Redesigning a minibinder against RNA polymerase sigma factor sigM

Target, sigM from Eubacteriales (possibly one domain of it): MSWEDYREFELAYRENARLVYRFLVSRGCPPQEAEDLTQDTFVKALLHIHRFKGECRLSVWLCQIAKNTWLTHETRRRREPFPVCQERGAWDSSLWEWLDLVERLEEPYRSVFVAKALEERPYEELSAQYGKSESWARVTYHRAREKLRAMIEEGEK

Starting binder, 92 residues: DDEIEEIKEEVLKILEAILSMLQVMKDNTDPDDPDELRRIRAGIKDVQAMAKIVRKAAKSGNLELLKMLRRFARRLLQRYERIYARFMRRRR

A model of the two together, with the target as the first chain:
Amino acid sequence: MSWEDYREFELAYRENARLVYRFLVSRGCPPQEAEDLTQDTFVKALLHIHRFKGECRLSVWLCQIAKNTWLTHETRRRREPFPVCQERGAWDSSLWEWLDLVERLEEPYRSVFVAKALEERPYEELSAQYGKSESWARVTYHRAREKLRAMIEEGEK
Amino acid sequence: DDEIEEIKEEVLKILEAILSMLQVMKDNTDPDDPDELRRIRAGIKDVQAMAKIVRKAAKSGNLELLKMLRRFARRLLQRYERIYARFMRRRR
Repeated sequence: MSWEDYREFELAYRENARLVYRFLVSRGCPPQEAEDLTQDTFVKALLHIHRFKGECRLSVWLCQIAKNTWLTHETRRRREPFPVCQERGAWDSSLWEWLDLVERLEEPYRSVFVAKALEERPYEELSAQYGKSESWARVTYHRAREKLRAMIEEGEK
Repeated sequence: DDEIEEIKEEVLKILEAILSMLQVMKDNTDPDDPDELRRIRAGIKDVQAMAKIVRKAAKSGNLELLKMLRRFARRLLQRYERIYARFMRRRR
């Protein structure tokens, strides 16, 4: 554990706290509890920052911690159903399943999928980043989802 | 320097209060509920580790991290005050 890892951590929190919050809400976590679990996620991330080797996007790693934190919390509360949150928004109900598989995608599908599905970046930004059309970005995201769906179906066989 | 030391002392005092509540809960948890005991022990470990990070942040002069940790500690204290009150009510 080094203090250089901590030097950027406050920025990482500011840039990713909303993403983690919405990820938890999309799974049915009540908004009030999602704020607490978002904080827990970042405390866990801070305590274990030495385990982050940069082989995946920071947003993916943070959401993996959030998923585990919420599953631990859900087990404690397992007899109380969560109310459906109206802010489930842009996230597909399958996002939780896809999070574990996304690292198997080849580029550019992996990066486009994470940027669009998890980080909710607009197609205009993706177009600029890759030097491609917005239509290319839409098609690439669609294909990334199809590839993930195929991986899920393959594993079920 | 004076701001860094003031924040460090405030955060450590908050974490100590949280740790005290966790210790009371640990000592009063039903031995037949190992999942709850495991959660309490994990919380104690996390608070102790957070205290180490607070001391390190202060030593390195990382004011922004200390301010973030102060916000986290204050919110965490409010949560544990509610959890602890509920826990003690169930022991009556």

The starting site is mostly helical. The binder's second and third helices lie across a largely hydrophobic patch of target Tyr6, Phe9, Tyr13, Phe42, Val43, Leu46 and Leu47. Around it sit the target's acidic Glu10, Glu35, Asp36 and Asp40, its polar Gln39, and its basic Lys44 and Arg76. All structures and binding outcomes here are computed, not measured. Each candidate makes replacements in the running best, initially the starting binder, and is compared with it.

Candidate 1. What happens with asparagine 62 to aspartate and leucine 76 to tyrosine? Binder Asn62, in a loop, grazes target Tyr6 and Arg7, while Leu76, in the third helix, brushes target Gln39. Result: predicted binding is reduced, and neither replacement is kept. Tyr76 hydrogen-bonds to target Asp40 and rests against Val43, while Asp62 retains only a faint touch on Arg7. The tyrosine's contacts look useful, so the cost may lie in the loop, though the contacts do not settle this.

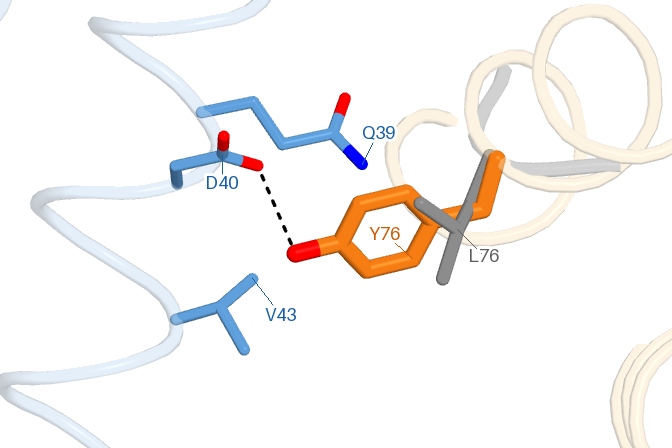
Binder leucine 76 to tyrosine near target Gln39, Asp40 and Val43, with the old side chain gray, the new one orange and target residues blue. Each close-up shows one of several predicted models, with close polar atoms joined by dashes; a bond that most other predictions lack is treated as absent in the text.

Candidate 2. How does the binder fare with glutamate 36 to aspartate and arginine 75 to glutamine? Binder Glu36, in the second helix, forms a salt bridge with target Arg76. Arg75, in the third, pairs with target Glu35 and Asp36 and leans on Gln39. Result: the pair reduces predicted binding and is dropped. The shorter binder Asp36 has no lasting partner, and Gln75 trades salt bridges for a hydrogen bond to target Asp36. Binder Arg79 also loses its bridge to that aspartate. Weaker charge pairing is the likely cause.

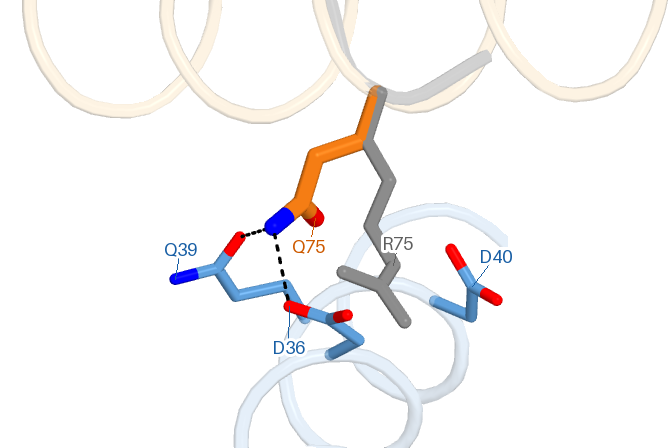
Binder arginine 75 to glutamine, overlaid near target Asp36, Gln39 and Asp40.

Candidate 3. What about arginine 39 to aspartate, together with leucine 76 to tyrosine? Binder Arg39, in the second helix, lies against target Arg76, positive beside positive, and Leu76 skims target Gln39. Result: predicted binding is improved, and this becomes the running best. Asp39 forms a salt bridge with target Arg76, and Tyr76 again reaches Asp40 and Val43, although binder Arg79 loses its bridge to Asp36. Turning repulsion into attraction plausibly helps, but the tyrosine may share the credit.

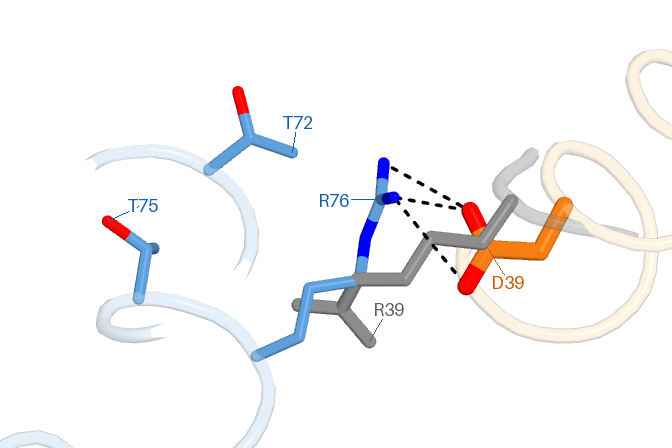
Binder arginine 39 to aspartate near target Thr72, Thr75 and Arg76.

Candidate 4. What follows from leucine 65 to phenylalanine and phenylalanine 72 to valine, both in the third helix? Binder Leu65 touches target Tyr6. Phe72 nestles among target Tyr13, Gln39, Phe42 and Val43, with a backbone hydrogen bond to Gln39. Result: predicted binding is greatly reduced, and the running best stands. The binder cannot be placed reliably, so there are no new contacts to read. Valine probably underfills the space the ring occupied, and Phe65 may crowd its surroundings.

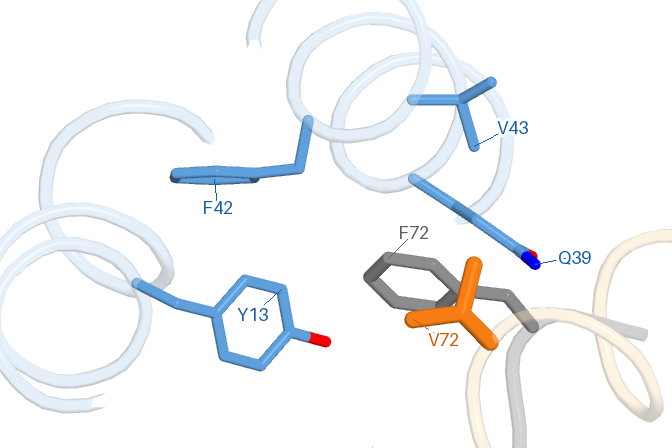
Binder phenylalanine 72 to valine near target Tyr13, Gln39, Phe42 and Val43.

Candidate 5. What do lysine 52 to arginine and phenylalanine 72 to tyrosine bring? Binder Lys52, in the second helix, has no regular target partner, while Phe72 occupies the hydrophobic patch. Result: predicted binding is sharply reduced, so both are discarded. Again no trustworthy arrangement emerges. Tyrosine's hydroxyl may be unwelcome among nonpolar side chains, though Arg52 cannot be cleared of blame.

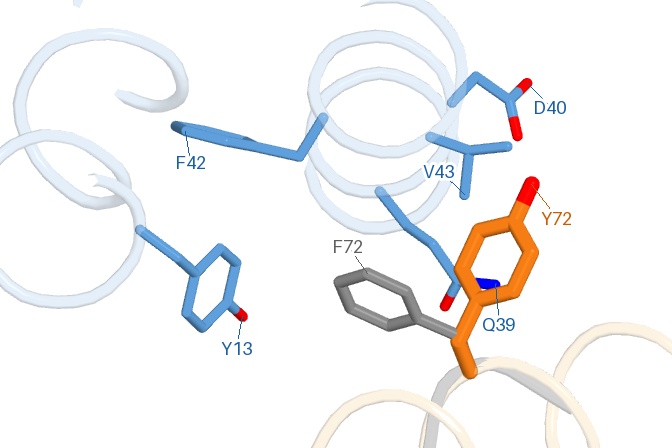
Binder phenylalanine 72 to tyrosine, laid onto the earlier pose near target Tyr13, Gln39, Asp40, Phe42 and Val43.

Candidate 6. How do lysine 56 to tryptophan and asparagine 62 to glutamine compare? Binder Lys56, in the second helix, makes no consistent contact, and Asn62 grazes target Tyr6 and Arg7. Result: predicted binding is essentially unchanged, and the running best stays. Trp56 settles against target Trp3, Tyr6 and Arg7, Gln62 just reaches Arg7, and binder Asp39 loses its close packing with target Arg76. Extra contact at this edge may be worth little, or may be offset by the losses.

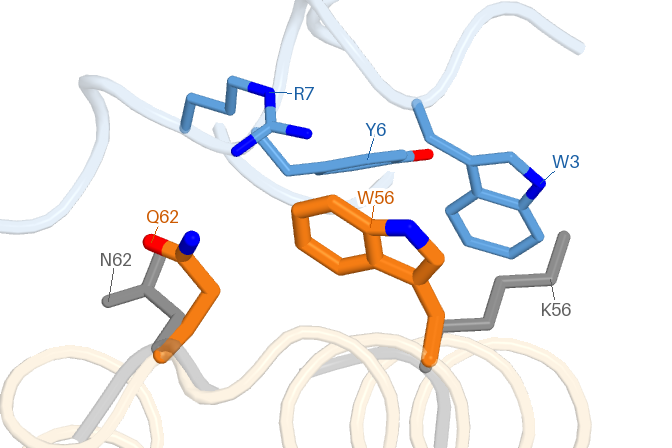
Binder lysine 56 to tryptophan and asparagine 62 to glutamine near target Trp3, Tyr6 and Arg7.

Candidate 7. What comes of lysine 52 to tryptophan and methionine 68 to valine? Binder Lys52 is unengaged, while Met68, in the third helix, lies across target Phe9, Glu10 and Tyr13. Result: a large reduction in predicted binding leaves the running best in place. Trp52 finds target Tyr6. Val68 keeps Glu10 and Tyr13 but loses Phe9, which binder Phe72 picks up. These modest changes do not explain the drop, although valine's branching close to the backbone generally suits helices poorly.

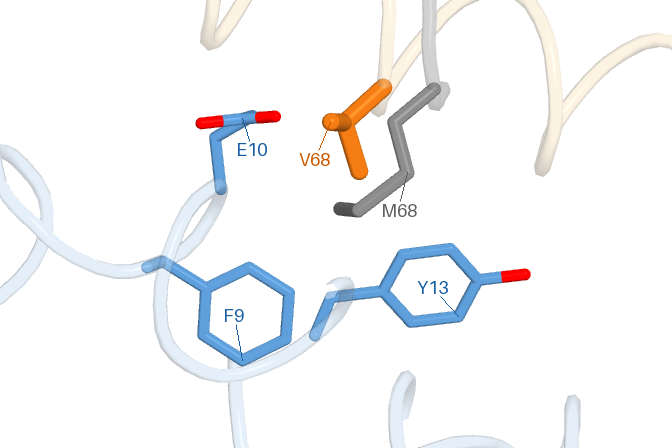
Binder methionine 68 to valine near target Phe9, Glu10 and Tyr13.

Candidate 8. What happens with arginine 38 to aspartate and isoleucine 53 to leucine, both in the second helix? Binder Arg38 holds no target residue, whereas Ile53 fits against target Tyr6, Leu46 and Leu47. Result: predicted binding is much reduced, and neither is carried forward. The binder moves, Leu53 keeps only Leu46, and binder Arg75 loses its bridge to target Glu35. Asp38 remains unpartnered. Leucine has isoleucine's size but branches differently, which suggests that shape matters here.

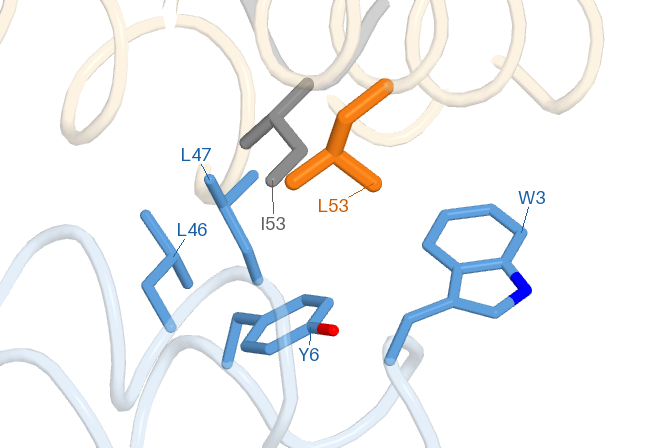
Binder isoleucine 53 to leucine near target Trp3, Tyr6, Leu46 and Leu47.

Candidate 9. How about leucine 65 to valine and arginine 79 to glycine? Binder Leu65 contacts target Tyr6, and Arg79, in the third helix, lies along target Asp36 and pairs with Asp40. Result: with predicted binding greatly reduced, the pair is set aside. No dependable model of the complex emerges. Glycine removes the charged side chain and tends to loosen helices, while valine shortens the reach toward Tyr6, so either could be responsible.

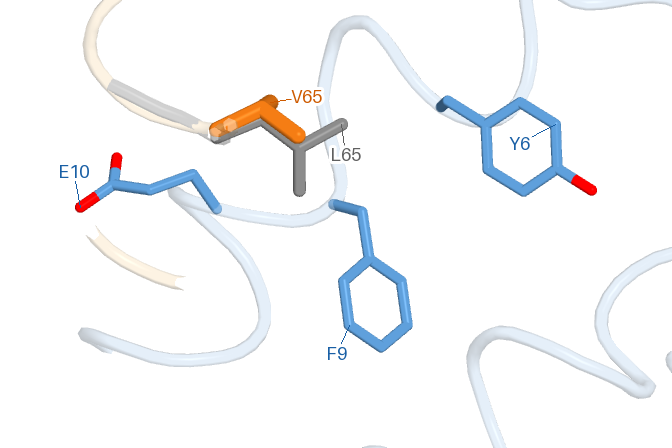
Binder leucine 65 to valine, laid onto the earlier pose near target Tyr6, Phe9 and Glu10.

Candidate 10. What if the replacements are arginine 38 to leucine and arginine 79 to leucine? Binder Arg38 has no target partner, and Arg79 bridges to target Asp40. Result: predicted binding is again much reduced, and both arginines stay. Neither leucine engages the target. Binder Lys56 gains contact with target Tyr6, but Phe72 loses its backbone hydrogen bond to Gln39. Leucine suits helices well, so the missing charge at 79 is a likelier explanation than a loosened helix.

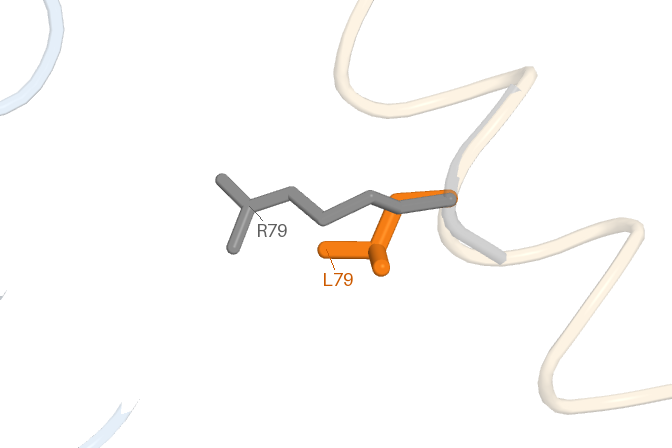
Binder arginine 79 to leucine, with the earlier binder laid onto the new pose.

Candidate 11. What do lysine 56 to aspartate and arginine 79 to tyrosine do? Binder Lys56 lacks a stable contact, and Arg79 faces target Asp36 and Asp40. Result: the pair strongly reduces predicted binding and is not kept. Tyr79 instead touches and hydrogen-bonds to target Arg76, while Asp56 brushes Trp3. As the binder repositions, its Phe72 lets go of target Gln39 and its Arg75 of Glu35. As with glycine and leucine, losing the positive charge at 79 probably removes an anchor.

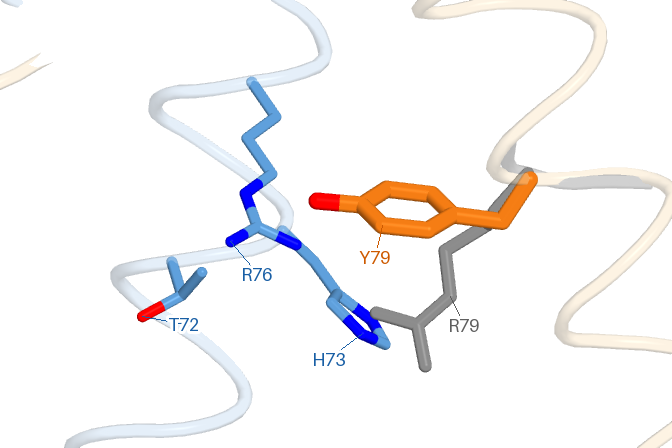
Binder arginine 79 to tyrosine, overlaid near target Thr72, His73 and Arg76.

Candidate 12. How does isoleucine 53 to leucine fare alongside glutamate 64 to phenylalanine? Binder Ile53 meets target Tyr6, Leu46 and Leu47, and Glu64, in the third helix, sits against the like-charged target Glu10. Result: predicted binding is heavily reduced, and the running best holds. The binder docks differently, with Phe64 against target Phe9, Glu10 and Tyr13, and Leu53 against Leu46 and Leu47. Both candidates carrying Leu53 move and lose its Tyr6 contact, which casts suspicion on that replacement without isolating it.

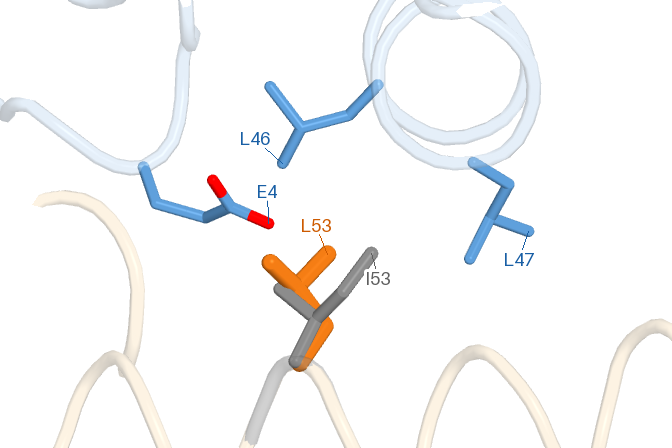
Binder isoleucine 53 to leucine, overlaid near target Glu4, Leu46 and Leu47.

Candidate 13. What follows from aspartate 39 to arginine and leucine 65 to alanine? Binder Asp39 pairs with target Arg76, and Leu65 rests against target Tyr6. Result: predicted binding is reduced by a wide margin, so neither is adopted. Arg39 brings back the meeting of positive charges, and Ala65 scarcely reaches Tyr6. Renewed repulsion and thinner hydrophobic contact probably both contribute.

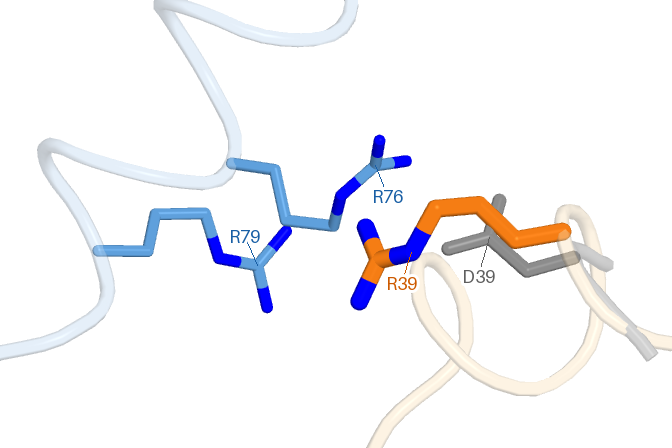
Binder aspartate 39 to arginine near target Arg76 and Arg79.

Candidate 14. What about methionine 68 to leucine and phenylalanine 72 to tryptophan? Binder Met68 covers target Phe9, Glu10 and Tyr13, and Phe72 contacts Tyr13, Gln39, Phe42 and Val43. Result: predicted binding is improved, giving a new running best. Trp72 keeps the phenylalanine's contacts and adds Phe9, while Leu68 touches only Tyr13. Binder Met50 meets target Leu46 and Arg79 regains its bridge to Asp36, though Arg75 loses Glu35. A larger, mostly nonpolar ring seems to fill the patch in a way valine and tyrosine cannot, perhaps with leucine making room.

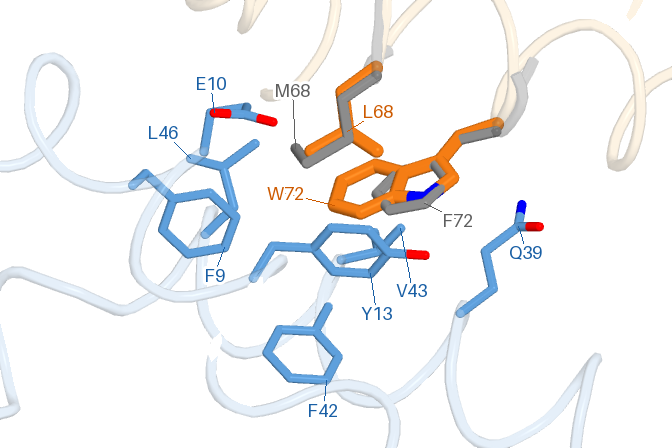
Binder phenylalanine 72 to tryptophan and methionine 68 to leucine near target Phe9, Glu10, Tyr13, Gln39, Phe42, Val43 and Leu46.

Candidate 15. What happens with glutamate 36 to alanine and glycine 43 to aspartate? In the running best, neither of these second-helix residues keeps hold of the target. Result: the pair improves predicted binding and is carried forward. Asp43 forms a salt bridge with target Arg76, while Ala36 stays unengaged. The binder settles into a shifted position, where its first helix brings Lys13 to target Glu103 and Ile14 to Leu99. Binder Met50 leaves target Leu46, and Arg79 leaves Asp36. The added charge pair and the first-helix contacts plausibly outweigh these losses, though the replacements cannot be credited separately.

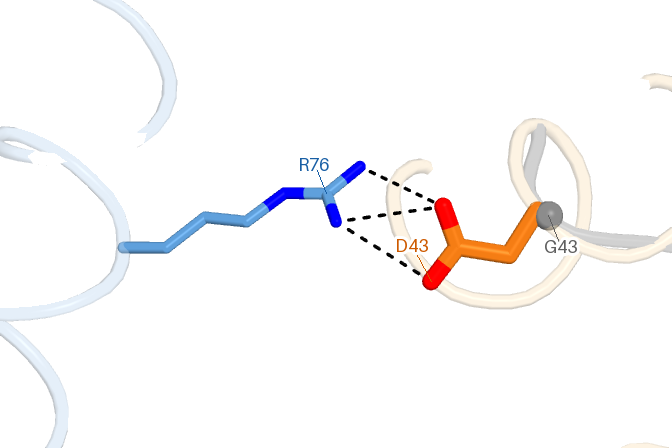
Binder glycine 43 to aspartate, overlaid near target Arg76.

The overall best is candidate 15, with a confidently modelled interface and predicted binding far better than at the start. It carries Ala36, Asp39, Asp43, Leu68, Trp72 and Tyr76.

Final binder: DDEIEEIKEEVLKILEAILSMLQVMKDNTDPDDPDALRDIRADIKDVQAMAKIVRKAAKSGNLELLKLLRRWARRYLQRYERIYARFMRRRR

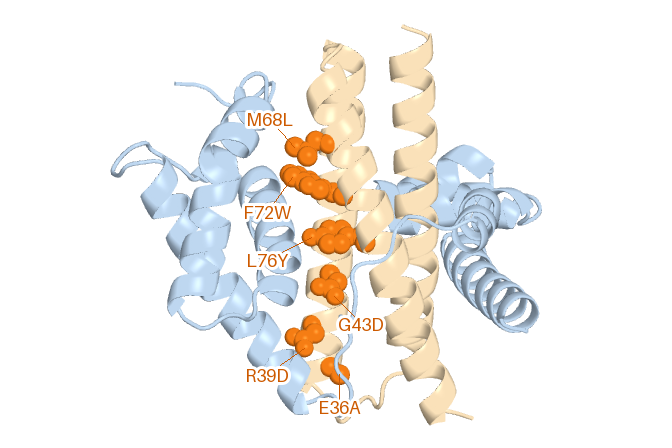
The whole final complex, with the target pale blue, the binder pale orange and side chains that differ from the start shown as orange spheres.

What does this target want? Since replacements came in pairs, each preference is an inference. The predictions favor a large, mostly nonpolar aromatic at binder position 72, tryptophan in the best design, against target Phe9, Tyr13, Phe42 and Val43. Around it they favor Leu68, Ile53 against target Tyr6, Leu46 and Leu47, Leu65 against Tyr6, and Tyr76 spanning Val43 and Asp40.

They also favor matching charges: binder aspartates at 39 and 43 facing target Arg76, and binder arginines at 75 and 79 facing target Asp36 and Asp40. In the final model, binder Asp46 pairs with target Lys44, and the first helix lies along target Trp98, Leu99, Val102 and Glu103, although no candidate varies those binder positions.

The predictions argue against a positive charge at binder position 39, uncharged residues at 75 or 79, valine or tyrosine at 72, valine at 68, leucine at 53, and phenylalanine, valine or alanine at 65. Tryptophan at 52 or 56 adds contact near target Tyr6, but neither comes with better predicted binding.